The target is an anti-sigma factor antagonist from Pseudonocardiaceae: MMSRMSSAEFQSLSIEVGQGPSGPVLSVRGEVDTVTAPELQAGVEQAMPGSGRVLVVDLSGVTFLSSAGLSVLVQAHQRAGEAGCEVRIVTNASTARVFQLTGLTETLRLFDSADAAREA

The starting design is a 74-residue minibinder: PRVYDEEIDGYAVRRVIDDELNEEVTLLGMLVDGKIKRANAAFRKNGKLSFYDPERVDDVFTVIIEGVTYTIEN

The site on the target includes the helical residues S67, A68, L70, S71, V74, S94, R97, V98, L101 and T102, and the loop residues T34, F64, L65, S66, G103 and L104. None of these binders has been made or tested, so all structures and outcomes are computed. Each step alters the running best and is compared with it.

## Step 1: N40->F

Binder N40, on strand 4, hydrogen-bonds to the target's L65 backbone and rests against S66. What does phenylalanine do here?

Prediction: The substitution is strongly deleterious, and the binder cannot be placed on the target with confidence. Losing the hydrogen-bonding side chain may contribute. N40 stays.

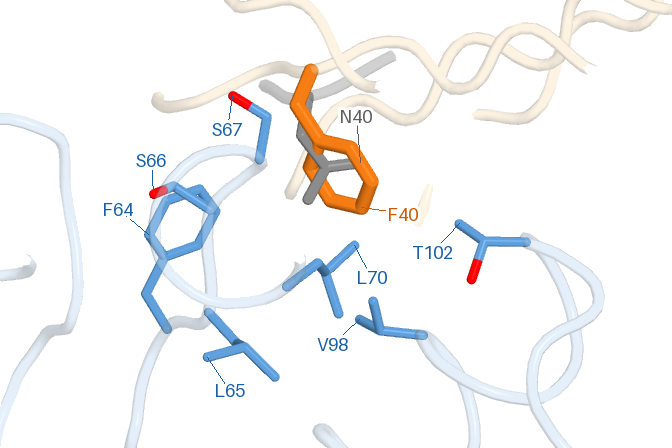
N40->F near target F64, L65 and S66, with the old side chain gray, the new one orange and target residues blue. Throughout, dashed lines are the polar contacts of just the one model drawn; a bond that most other predictions lack is treated as absent in the text.

## Step 2: R38->M

Binder R38, on strand 4, forms salt bridges with target E31 and D33 and lies against F64. What happens with uncharged methionine?

Prediction: The change is neutral, and R38 stays. Methionine retains the F64 contact, while binder K37 pairs with target E31, perhaps offsetting the lost salt bridges.

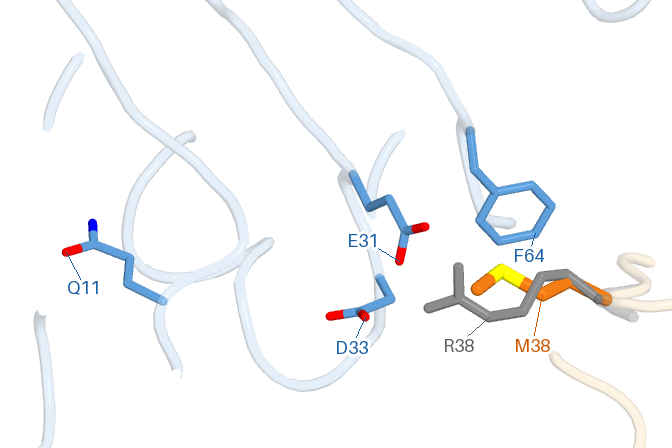
R38->M with target E31, D33 and F64.

## Step 3: F51->N

Binder F51, on strand 5, contacts target S67, L70, S71, V74 and L104. How does a small polar residue compare?

Prediction: Predicted affinity falls, so F51 remains. Asparagine touches S67 and hydrogen-bonds to S71, but this apparently cannot make up for leaving the nonpolar L70, V74 and L104.

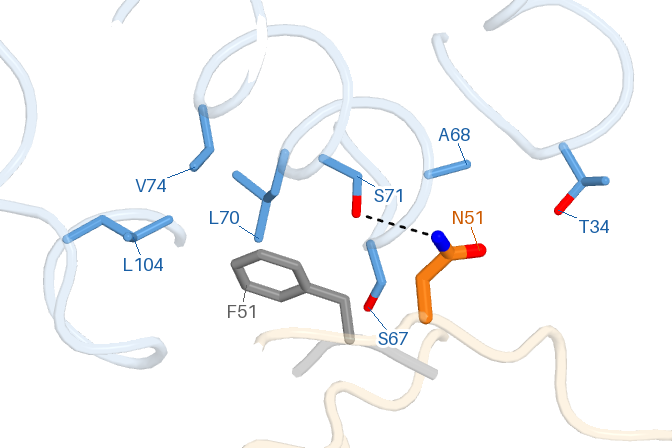
F51->N with target S67, L70, S71, V74 and L104.

## Step 4: D9->N

D9, in a binder loop, lies against target R97 and forms a salt bridge with it. What follows from removing its charge?

Prediction: The variant is inferior by the score and is dropped. Asparagine still touches R97 and makes a backbone hydrogen bond, so the missing charge pairing is the likely cost.

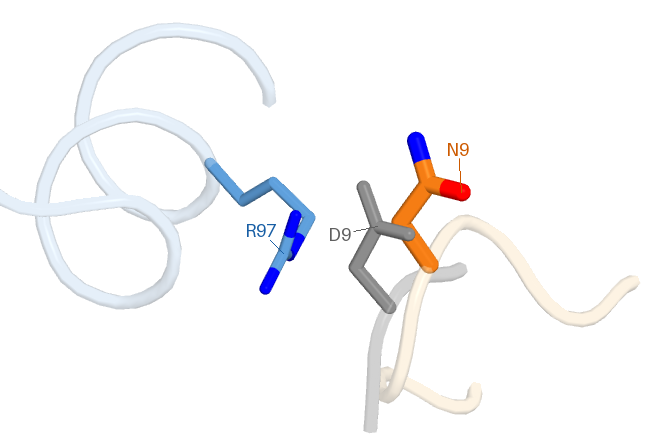
D9->N with target R97.

## Step 5: N40->W

Binder N40 still meets the target's L65 backbone and S66. How does tryptophan fare?

Prediction: It is predicted to boost binding greatly and joins the running best. W40 keeps the L65 hydrogen bond and S66 contact while reaching F64, S67 and V98. Unlike phenylalanine, its indole combines a broad ring with an NH donor, which may explain the difference. Elsewhere, binder Y11 loses a hydrogen bond to target S94.

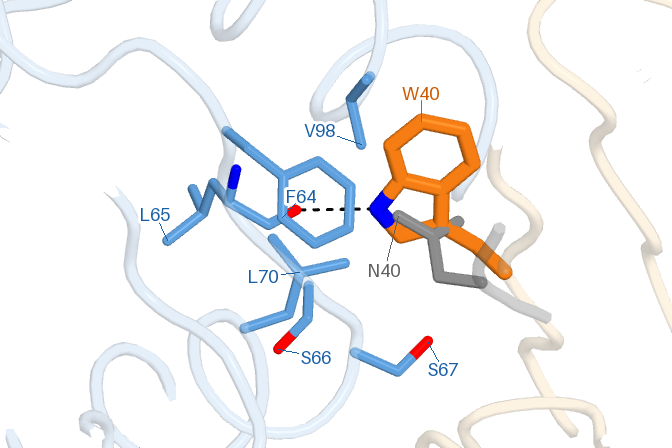
N40->W with target F64, L65, S66, S67 and V98.

## Step 6: Y11->W

Binder Y11, on strand 2, sits against target R97, V98 and L101. What does a larger ring do?

Prediction: Predicted affinity falls sharply, and Y11 stays. Tryptophan touches the same residues, but binder A42 loses target T102, and binder R44 loses its hydrogen bond to the target's G103 backbone. The extra bulk may shift the fit.

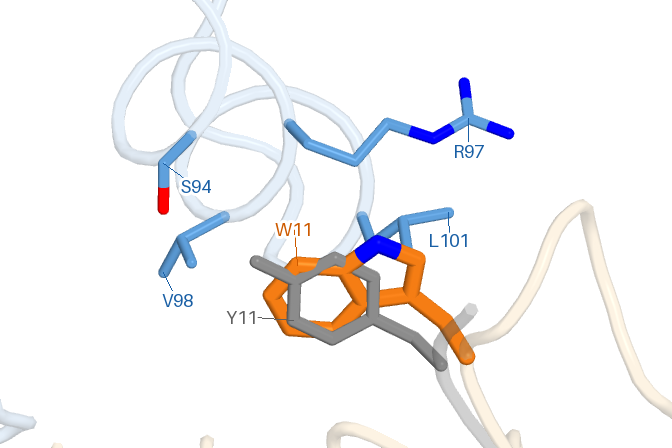
Y11->W with target R97, V98 and L101.

## Step 7: Y11->W/L49->I

Binder Y11 meets target R97, V98 and L101, and binder L49, on strand 5, touches target L104. What if both change?

Prediction: The pair is strongly deleterious and is discarded. Both positions keep their partners, but binder A41 and D53 lose backbone hydrogen bonds to target S67 and A68, respectively. Since W11 alone does similar harm, it is the likelier cause.

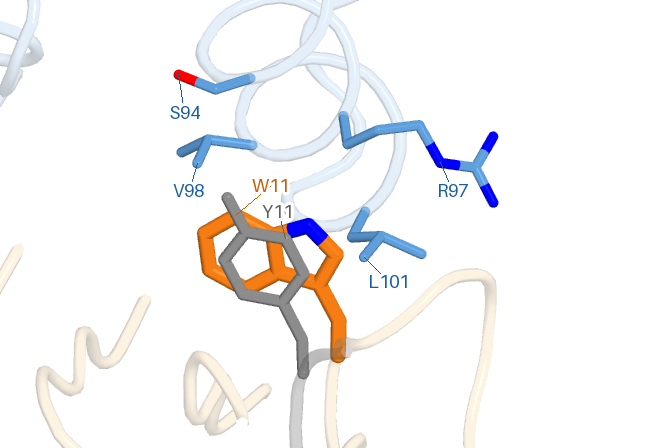
The Y11->W substitution of this pair, with target R97, V98 and L101.

## Step 8: A42->Q

Binder A42, on strand 4, touches target T102. What comes of a longer, polar side chain?

Prediction: Modelled binding is about unchanged, and A42 stays. Glutamine adds a hydrogen bond to the T102 backbone, but binder R44 and L49 lose target G103 and L104, respectively, possibly cancelling the gain.

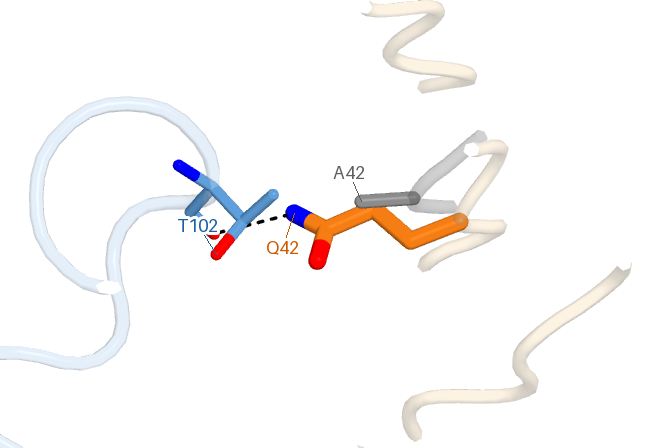
A42->Q with target T102.

## Step 9: Y11->F

Binder Y11 lies against target R97, V98 and L101. Does its hydroxyl matter?

Prediction: Removing it is predicted to diminish binding, so tyrosine remains. Phenylalanine touches the same residues, and the contacts do not explain the loss.

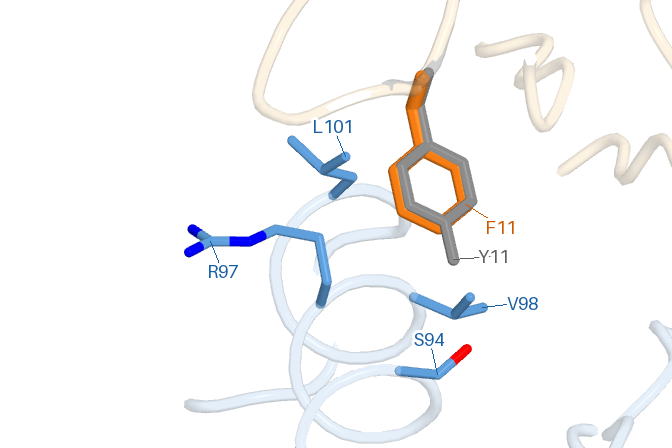
Y11->F with target R97, V98 and L101.

## Step 10: W40->D

Binder W40 covers target F64, S66, S67 and V98 and hydrogen-bonds to the L65 backbone. How does aspartate compare?

Prediction: It is far inferior by the score, and W40 stays. Aspartate hydrogen-bonds to S67 but gives up F64, V98 and the L65 bond. A small, charged group probably suits this partly nonpolar surface poorly.

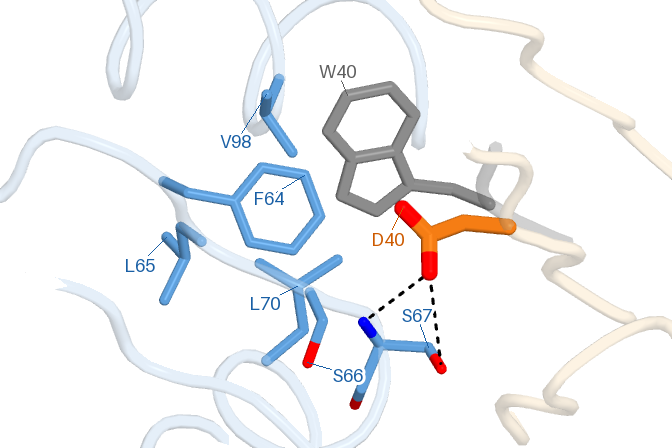
W40->D with target F64, L65, S66, S67 and V98.

## Step 11: L28->F

Binder L28, on strand 3, contacts target L101 and T102. What is the effect of an aromatic ring?

Prediction: Predicted affinity falls, and L28 stays. Phenylalanine additionally reaches target V98, but binder Y11 loses V98, and binder R15 and A41 lose hydrogen bonds to the target. This suggests crowding.

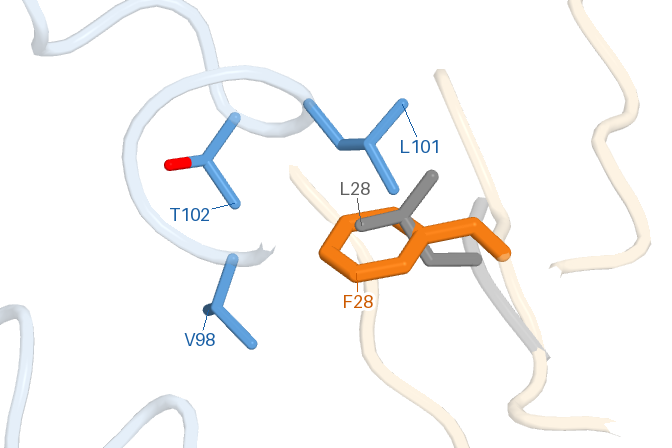
L28->F with target V98, L101 and T102.

## Step 12: L28->V/L49->V

Binder L28 touches target L101 and T102, while binder L49 touches target L104. What happens when both shrink to valine?

Prediction: The pair is beneficial and becomes part of the running best. V28 retains only L101, and V49 just grazes target V74. Binder V13 now meets L101, and binder R44 gains a hydrogen bond to the T102 backbone, though some other contacts vanish. Smaller side chains may let their neighbors settle closer, but neither substitution can be credited alone.

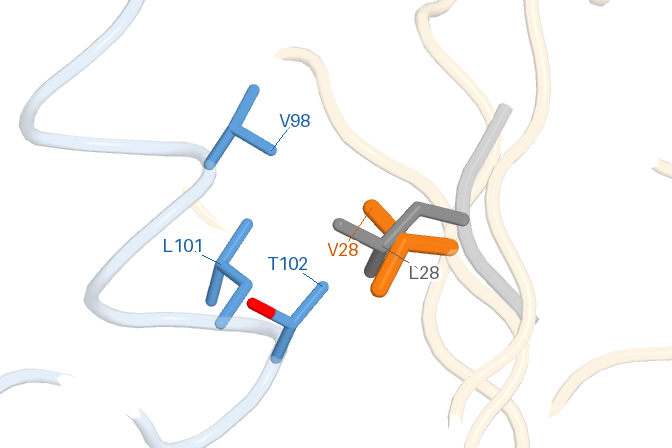
The L28->V substitution of this pair, with target V98, L101 and T102.

## Step 13: W40->Y

Binder W40 spans target F64, S66, S67 and V98 and bonds to the L65 backbone. How does tyrosine do there?

Prediction: It is predicted to diminish binding greatly, so W40 remains. Tyrosine touches F64, V98 and T102 but loses S66, S67 and the L65 hydrogen bond. Its hydroxyl presumably cannot take the place of the indole NH.

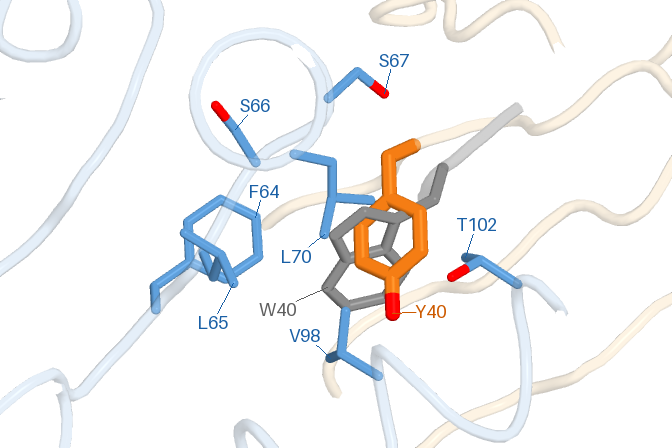
W40->Y with target F64, L65, S66, S67, V98 and T102.

## Step 14: R44->E/Y52->F

Binder R44, on strand 4, hydrogen-bonds to the target's T102 and G103 backbone. Binder Y52, on strand 5, bonds to target S67 through its own backbone. What does changing both do?

Prediction: The pair is deleterious and is dropped. F52 preserves the backbone bond, whereas E44 makes no lasting target contact. Glutamate cannot donate hydrogen bonds to backbone carbonyls, making it the likelier cause, though its effect is not isolated.

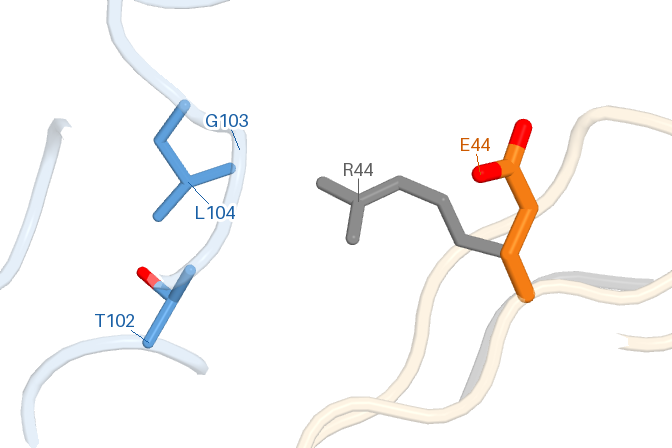
The R44->E substitution of this pair, with target T102, G103 and L104.

## Step 15: F51->L

Binder F51 rests on target S67, L70, S71, V74 and L104. How does leucine compare?

Prediction: It is neutral, and F51 stays. Leucine keeps S67, L70 and S71, while binder V49 takes over V74 and L104. Together with the asparagine result, this suggests that nonpolar coverage matters more than the ring.

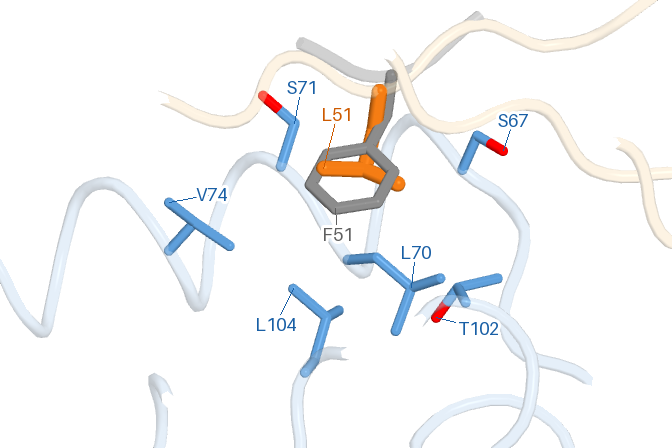
F51->L with target S67, L70, S71, V74 and L104.

## Step 16: D53->E

D53, in a binder loop, hydrogen-bonds to target T34 and S67 and to the backbone of S67 and A68. What does lengthening it do?

Prediction: Predicted affinity rises, and E53 is kept. Glutamate retains the backbone bonds and trades the other hydrogen bonds for a bond to S66. Binder V49 also meets target V74, and binder F51 reaches target T102. The added length may let the carboxylate sit more comfortably at the start of the target helix.

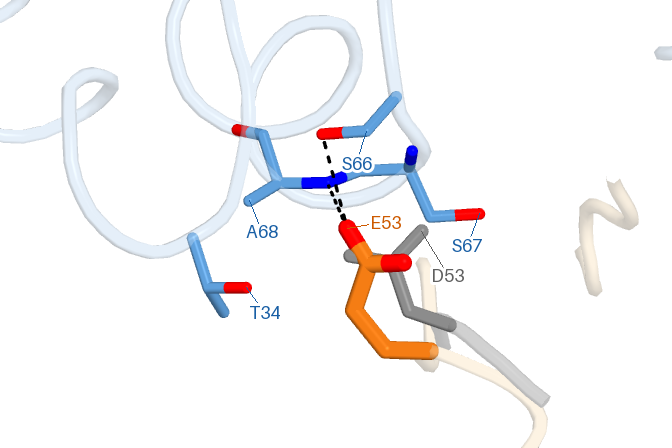
D53->E with target T34, S66, S67 and A68.

## What the target wants

The best design overall carries L28->V/N40->W/L49->V/D53->E. It is far superior to the start by the score, and its interface is predicted with confidence.

Its sequence is: PRVYDEEIDGYAVRRVIDDELNEEVTLVGMLVDGKIKRAWAAFRKNGKVSFYEPERVDDVFTVIIEGVTYTIEN

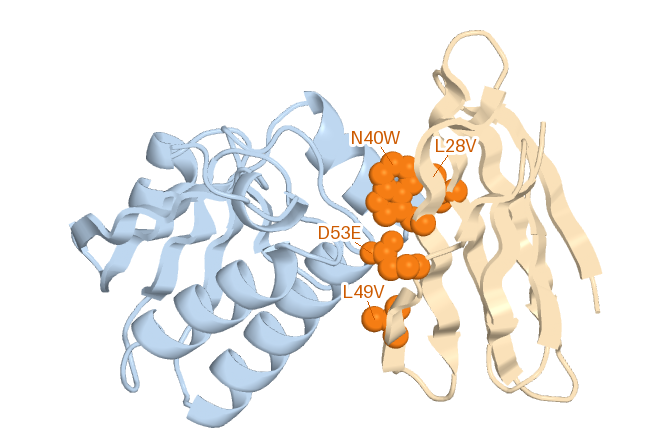
The final complex, with the target pale blue, the binder pale orange and the changed side chains as orange spheres.

The predictions favor tryptophan at binder position 40, covering target F64 and V98 while hydrogen-bonding to the L65 backbone. They favor a sizable nonpolar residue at binder 51 against target L70, and tyrosine at binder 11 against target R97 and L101. Valines at binder 28 and 49 are favored as a pair.

Among polar contacts, they favor aspartate at binder 9 for target R97, glutamate at binder 53 for target S66, S67 and A68, and probably arginine at binder 44 for the target's T102 and G103 backbone. The backbones of binder A41 and Y52 also hydrogen-bond to target S67. Binder positions 38 and 42 tolerate the substitutions tried.

The predictions argue against phenylalanine, tyrosine or aspartate at binder 40, tryptophan or phenylalanine at 11, phenylalanine at 28, and asparagine at 9 or 51.